# A minibinder against an archaeal DUF2334 protein

The target is a DUF2334 domain-containing protein from a Thorarchaeota archaeon. Its site is mostly helical, with an acidic stretch beside a hydrophobic patch. All structures and effects on binding described here come from computation, not measurement.

Target sequence: MSKGIQPVDDGIALLSVHDVCYAYEDDLIALYDDIAELGIKNYTLLVTPFYGMRLAKRIDKAEMFVKFLNSLGLELALHGYYHQSKSGDMDEFRGLAADRVRSRIVSGVSLLQKTFGKRPLGFVPPSWSGPKKMVDICRGAGLRYCVLGDKVYDLQTSSVFGTTASLISDPTHGLEIGEAMIEMEIGGPLQVAFHPRDHTRTQSLELLADLKDRLGYRFMSYSDFISSKG

Starting binder, 90 residues: MIIDYEEGDDRYRLEAEADGRLIIRLRYNGFDVDAELDVDGDNTLVIIVDRDVSDDEVEELVNHVLARVYLAIRLFGLPPIRPTTRVVRR

Folding the sequences together gives this model.
Amino acid sequence: MSKGIQPVDDGIALLSVHDVCYAYEDDLIALYDDIAELGIKNYTLLVTPFYGMRLAKRIDKAEMFVKFLNSLGLELALHGYYHQSKSGDMDEFRGLAADRVRSRIVSGVSLLQKTFGKRPLGFVPPSWSGPKKMVDICRGAGLRYCVLGDKVYDLQTSSVFGTTASLISDPTHGLEIGEAMIEMEIGGPLQVAFHPRDHTRTQSLELLADLKDRLGYRFMSYSDFISSKG
Amino acid sequence: MIIDYEEGDDRYRLEAEADGRLIIRLRYNGFDVDAELDVDGDNTLVIIVDRDVSDDEVEELVNHVLARVYLAIRLFGLPPIRPTTRVVRR
């Protein structure tokens, strides 16, 4: 974990929008509009191509939504394949054998390439967790990065970059500014995770505005963050 | 400029006219919805439905139509706009 990377007035926010999928199309379009209104232009979309194993809602069925997402110029990363295990556990890769992990990642990369006309740059698993082999599997799939917990793995250089906190929205209480200020004083980059319904949550949007305008955070995608480290 | 498309059982027509009007026509959950926004006017999106819509349904309907407005603004290259909304019964 890099020491002293970011002073308080130069904080870095690694914003990602989780669960980007056809089933949440309306919410995701509204959320994009709200984030754009705040002037935040650089972050990562985490796409789950076959969310919930619902074939009618597989991402390739949403031609206009895909055209919309492609028009945004935002970084795409793979966010699992189904966002669940066969038993319905949202920690998709827990207990999954390495060949099954590889199959899901390879299938997800292939489906996103077919659908968007480009490969995802990286991989962020549901629940930010996976087996030890996931880093090597992602490298073998040609991805630029993999995020596990508080670590960003640069798969081209084998460098590993730490983050100090994850500010994860939820449907009940959203994000609070006090948590962000505490983590900012510890140092290092903040991972900020938004979900499709956050456009309906004033406190979550106010936190983004405060991070940008009052606290001076710089927003980056995961690949821009890696590139900023050299 | 016109985009006609289908997703699932729903149908959509998004139209930007030379006079600055954005027109949205869609078939949604088995009923017709029309919406109109004057991009150069007072920025009110008028959503016209052909049946009663409950208070619980109206938020989702408005979000669904607004998503189409934002999609059209992006794909047609129109200036960004955040309309207010009004739902009326035909």
């Amino acid at each position: 974990m890099s020491k002293g990377i970011q002073p308080v007035d130069d904080g870095i926010a690694l914003l990602s929008v989780h669960d980007v999928c056809y089933a949440y199309e309306d919410d995701l379009i509204a959320l994009y509009d709200d984030i754009a209104e705040l002037g935040i232009k650089n972050y990562t979309l985490l796409v789950t191509p076959f969310y919930g194993m619902r074939l009618a809602k597989r991402i390739d069925k949403a031609e206009m939504f895909v055209k919309f997402l492609n028009s945004l110029g935002l970084e795409l990363a793979l966010h699992g394949y189904y966002h669940q295990s066969k038993s319905g556990d949202m920690d998709e890769f827990r207990g999954l054998a390495a060949d099954r992990v590889r199959s899901r990642i390879v299938s997800g990369v292939s489906l996103l390439q077919k659908t968007f006309g480009k490969r995802p740059l990286g991989f962020v698993p549901p629940s930010w967790s996976g087996p030890k082999k996931m880093v090597d599997i992602c490298r073998g799939a040609g991805l630029r990065y993999c995020v596990l917990g508080d670590k960003v793995y640069d798969l081209q250089t084998s460098s590993v970059f730490g983050t100090t906190a994850s500010l994860i929205s939820d449907p009940t209480h959203g994000l609070e500014i006090g948590e962000a200020m505490i983590e900012m004083e510890i140092g290092g980059p903040l991972q900020v995770a938004f979900h499709p319904r956050d456009h309906t949550r004033t406190q979550s949007l106010e936190l983004l505005a405060d991070l940008k305008d009052r606290l001076g955070y710089r927003f980056m995608s995961y690949s821009d963050f890696i590139s900023s480290k050299g | 400029m016109i985009i006609d498309y289908e997703e699932g059982d729903d149908r959509y027509r998004l139209e930007a006219e030379a006079d600055g009007r954005l027109i949205i026509r869609l078939r949604y959950n088995g009923f017709d919805v029309d919406a109109e926004l004057d991009v150069d006017g007072d920025n009110t999106l008028v959503i016209i439905v052909d049946r009663d819509v409950s208070d619980d349904e109206v938020e989702e309907l408005v979000n669904h139509v607004l998503a189409r407005v934002y999609l059209a603004i992006r794909l047609f290259g129109l200036p960004p706009i955040r309309p207010t909304t009004r739902v009326v019964r035909r």

The acidic stretch runs from the target's E25 to E37, and the patch includes its M64, F68 and L72. The binder meets them with its first helix, first strand and a loop. Each variant is compared with the parent sequence, the best design up to that point.

## The binder helix and the hydrophobic patch

The first variant combines I3V, R74M and L75F. The binder's strand residue I3 lies against the target's M64. On the helix, R74 contacts the target's F68, S71 and L72, hydrogen bonding to the side chain and backbone of S71, while L75 leans on the target's K67. Predicted affinity is lower. F75 reaches the target's M64 and K67, but V3 only grazes M64, and binder L71 trades M64 for the target's I29. M74 keeps only F68, so the lost hydrogen bonds may contribute.

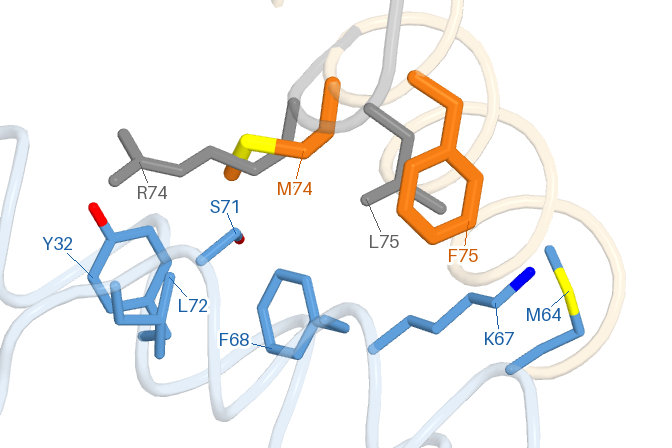
R74M and L75F near the target's M64, K67, F68 and S71, with old side chains gray, new ones orange and target residues blue. The close-ups each come from a single predicted structure, whose polar contacts are dashed; the text goes by what most predictions agree on, which may be fewer bonds.

Next come E7K and R74Y. The binder's E7, on the strand, touches the target's Y22 near the like-charged E25, and R74 bonds to the target's S71. This pair also lowers predicted affinity. K7 merely brushes the target's K61 and E63, and binder D10 now sits near E25. Y74 meets the target's Y32 and F68 and hydrogen bonds to D33, which may not make up for leaving S71.

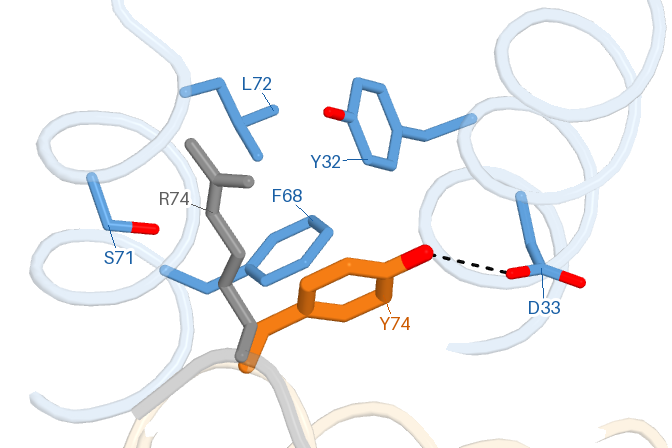
R74Y with the target's Y32, D33, F68 and S71.

A67I and L71I alter the binder helix where A67 rests on the target's D26 and I29, and L71 on its M64. Predicted affinity falls steeply, and the binder cannot be placed reliably. Isoleucine branches close to the backbone and could crowd either position.

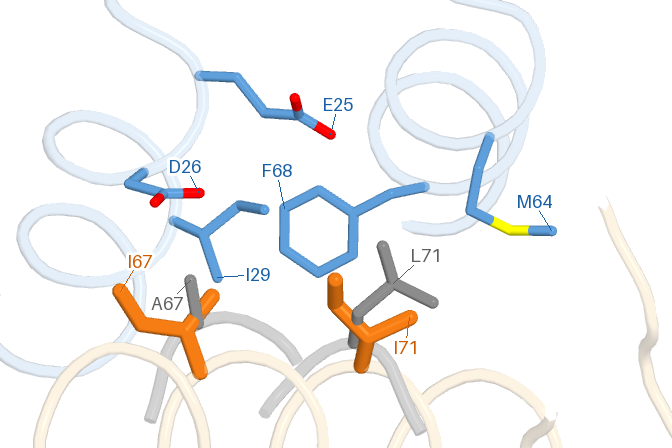
A67I and L71I with the target's D26, I29 and M64.

L71M alone replaces the binder leucine that touches the target's M64. Predicted affinity is higher, and the edit enters the parent sequence. M71 contacts both M64 and F68 of the target, and binder E7 gains a hydrogen bond to Y22. The flexible, unbranched methionine probably fits further into the patch.

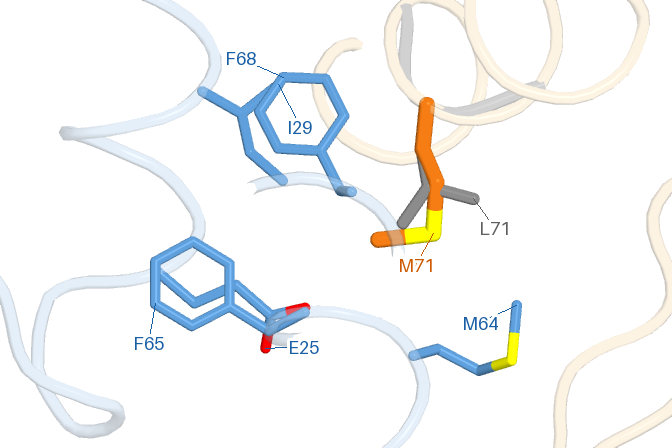
L71M with the target's I29, M64, F65 and F68.

R74Q shortens the binder residue that spans the target's F68, S71 and L72 and removes its charge. The result is lower predicted affinity. Q74 keeps the hydrogen bonding to S71 and the contacts with F68 and L72. Its looser packing against S71, or the loss of positive charge facing an acidic target, may be the cost.

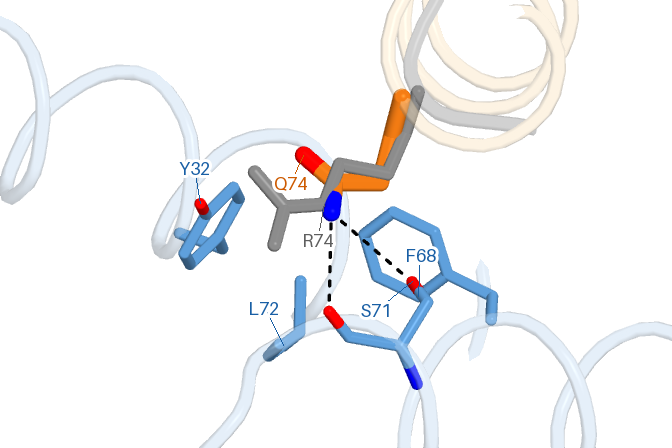
R74Q with the target's F68, S71 and L72.

## The middle of the helix and the neighboring strand

Y5Q, Y70N and R74I come together. The binder's strand residue Y5 touches the target's M64, helix residue Y70 covers its I29 and D33, and R74 bonds to its S71. Predicted affinity is much lower. Q5 still meets M64, but N70 scarcely reaches D33, and I74 lies against the target's Y32 and F68 without hydrogen bonds. Binder M71, L75 and P80 pick up contacts, which apparently do not offset these losses.

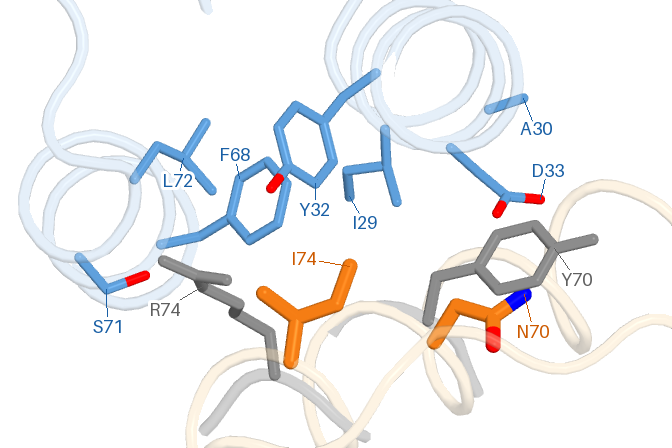
R74I and Y70N with the target's I29, Y32, D33, F68 and S71.

A67K, R74M and L75Q change binder residues that touch, respectively, the target's D26 and I29, its patch around S71, and its K67. Predicted affinity drops sharply, with no dependable model of the complex. Lysine may be too large for the alanine's place despite the nearby acids, though any of the edits could be responsible.

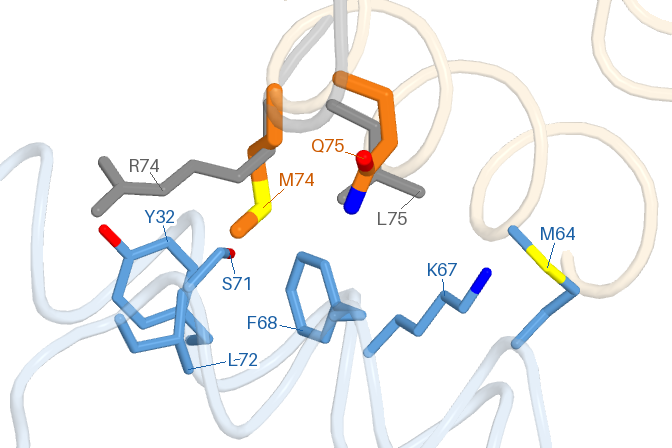
R74M and L75Q, overlaid on the parent's pose, with the target's K67, F68 and S71.

Y5F removes the hydroxyl from the binder ring beside the target's M64, and L75E puts an acid where leucine touches the target's K67. The variant has far lower predicted affinity and an uncertain placement. No salt bridge to K67 can be inferred, and the contacts do not explain the loss.

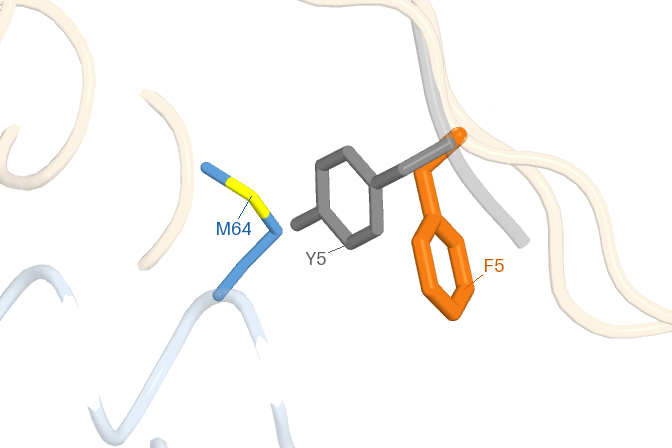
Y5F, overlaid on the parent's pose, beside the target's M64.

Y70D and M71I edit adjacent binder residues, the first lying over the target's I29 and D33, the second over its M64 and F68. Predicted affinity is again far lower. D70 keeps I29 but brings a negative charge close to D33, and I71 touches I29 and F68 while losing M64. Repulsion and poorer packing are both plausible causes.

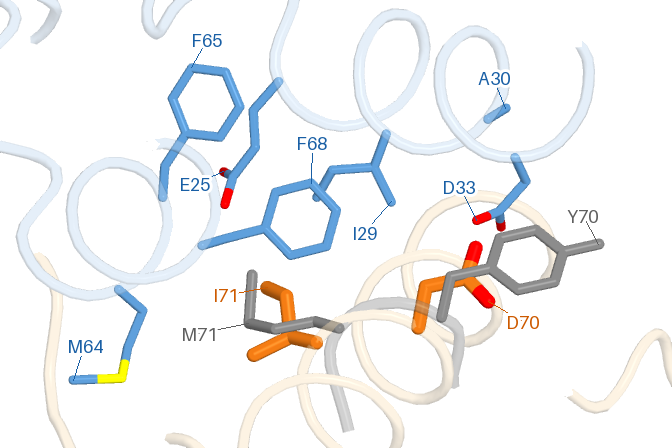
M71I and Y70D with the target's I29, D33, M64 and F68.

Another variant joins V39L, Y70K and R74Q. The binder's loop residue V39 has no lasting target contact, Y70 covers the target's I29 and D33, and R74 bonds to its S71. Predicted affinity rises, and all three edits pass into the parent sequence. K70 keeps the tyrosine's contacts and adds a salt bridge to D33, Q74 retains the bonds to S71, and L39 stays out of the interface. Since R74Q alone lowered predicted affinity, the salt bridge is a likely source of the gain, although it is not separated from V39L.

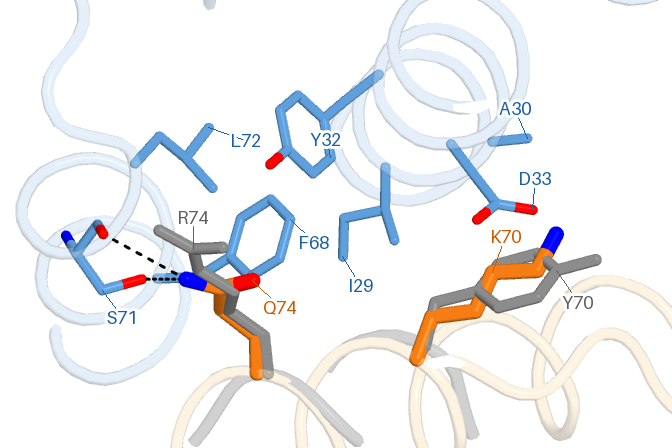
R74Q and Y70K with the target's I29, D33, F68 and S71.

K70E reverses the charge of the binder residue paired with the target's D33. This single edit makes predicted affinity much lower and leaves the binding mode unresolved. Like the D70 variant, it suggests that an acid here is repelled by D33.

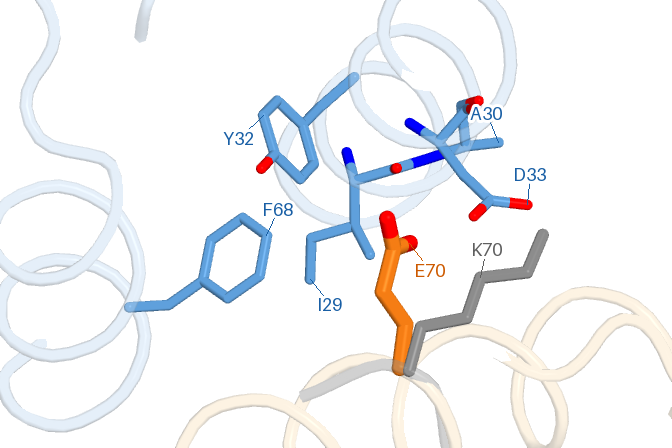
K70E, overlaid on the parent's pose, with the target's I29 and D33.

## The edges of the interface

Y5F, R68I and L75Q are combined. The binder's Y5 touches the target's M64, its helix residue R68 forms salt bridges with the target's E25 and D26, and L75 began against the target's K67. A large fall in predicted affinity follows, without a trustworthy complex. Isoleucine cannot form those salt bridges, but Y5F and L75Q each appeared in an earlier variant that fared as poorly, so the cause stays open.

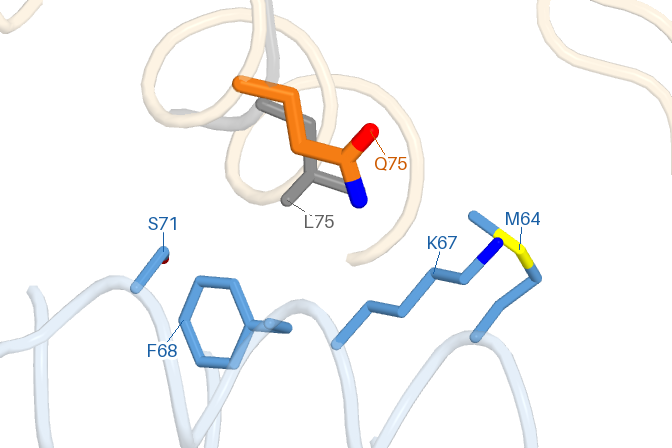
L75Q, overlaid on the parent's pose, with the target's M64, K67 and F68.

E7F and R82T act on opposite edges. Binder E7 hydrogen bonds to the target's Y22, while loop residue R82 forms salt bridges with the target's D33 and D34 and touches E37. Predicted affinity goes down. F7 contacts the target's Y22, K61 and A62 without the hydrogen bond, and T82 hardly reaches D33 or E37. Losing the loop's charge pairing may outweigh the added packing.

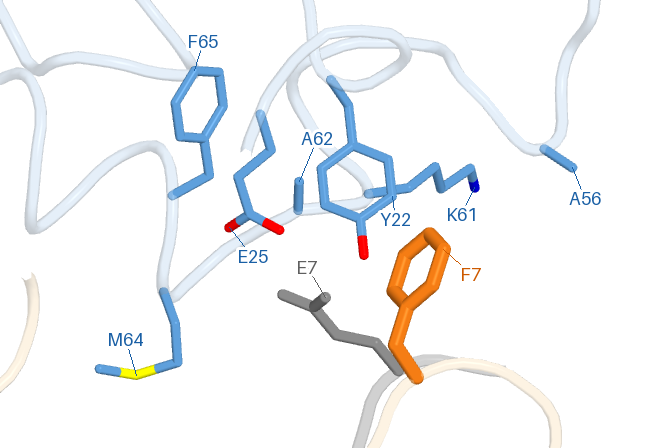
E7F with the target's Y22, E25, K61 and A62.

E7I and Q74M put hydrophobic side chains in place of binder residues that hydrogen bond to the target's Y22 and S71, respectively. Predicted affinity comes out lower. I7 still touches Y22, and M74 spreads across the target's Y32, F68, S71 and L72, but the hydrogen bonds are gone. Broader packing seems not to replace them.

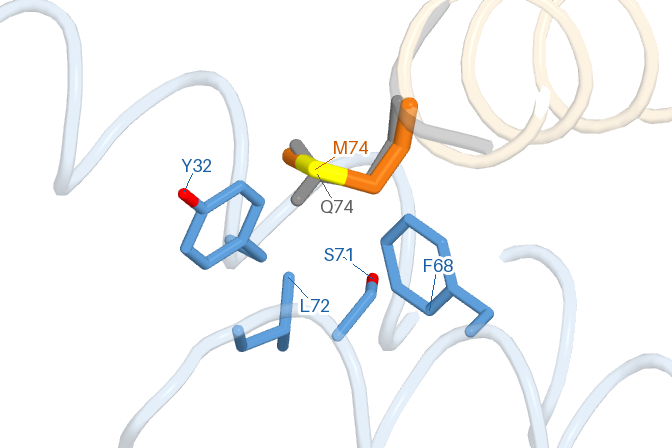
Q74M with the target's Y32, F68, S71 and L72.

M71T and R82K change the binder's methionine on the target's M64 and F68 and its arginine paired with the target's D33 and D34. Predicted affinity is far lower. The binder shifts, T71 only skims the target's I29, M64 and F68, and K82 pairs with D34 and E37. Because the loop still forms salt bridges, the short, polar threonine is the likelier cause.

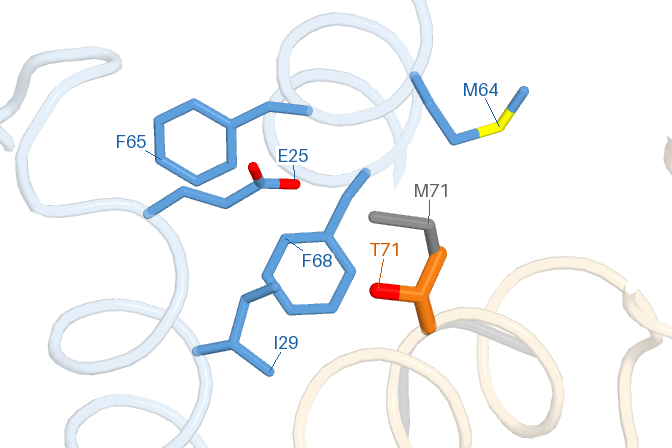
M71T with the target's I29, M64 and F68.

E7A trims the binder glutamate that bonds to the target's Y22 near E25, and N43G changes a binder loop residue with no stable target contact. Predicted affinity is higher, and both edits are kept. A7 makes only faint contact with Y22, and G43 stays away from the target. Relief of repulsion from E25 may help, or glycine may suit the loop. Earlier replacements of E7 also removed the acid, but each came with an interface edit that could have masked a benefit.

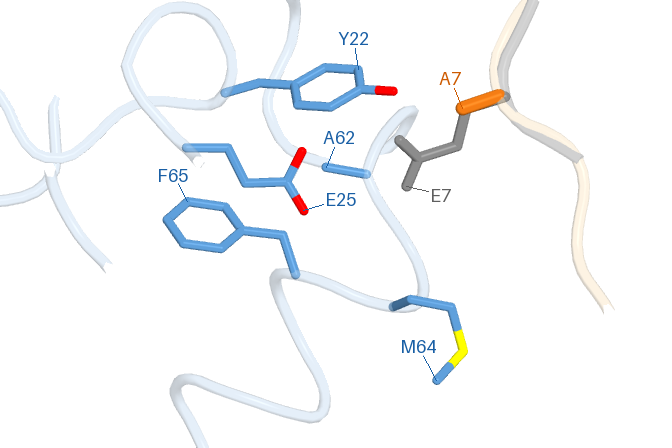
E7A with the target's Y22, E25 and M64.

## The resulting design

This last variant is the best overall, carrying E7A, V39L, N43G, Y70K, L71M and R74Q. Its predicted affinity is far higher than the starting binder's, and its interface is modelled with confidence.

Final sequence: MIIDYEAGDDRYRLEAEADGRLIIRLRYNGFDVDAELDLDGDGTLVIIVDRDVSDDEVEELVNHVLARVKMAIQLFGLPPIRPTTRVVRR

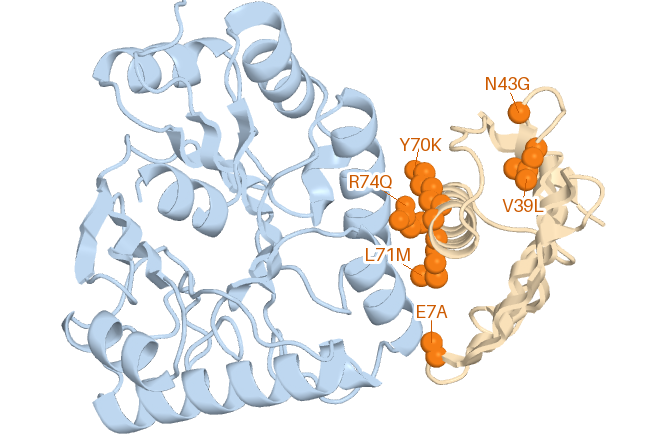
The final complex, with the target pale blue, the binder pale orange and side chains that differ from the start as orange spheres.

## What the target wants

Along the acidic stretch, the predictions favor positive binder side chains: R68 at the target's E25 and D26, K70 at D33, and R82 at D33 and D34. Binder H64, never edited, hydrogen bonds to the target's D26, and a small A67 appears to suit the space over D26 and I29.

On the hydrophobic patch, they favor a flexible methionine at binder position 71, with binder I3 and Y5 also against the target's M64. Position 74 seems to need a long polar side chain that hydrogen bonds to the target's S71, with arginine ahead of glutamine when compared directly. A small, neutral residue is compatible with position 7.

The clearest thing to avoid is an acid at binder position 70. The predictions also disfavor bulk at 67, isoleucine or threonine at 71, hydrophobic residues at 74 and polar ones at 75, although that evidence comes from combined edits.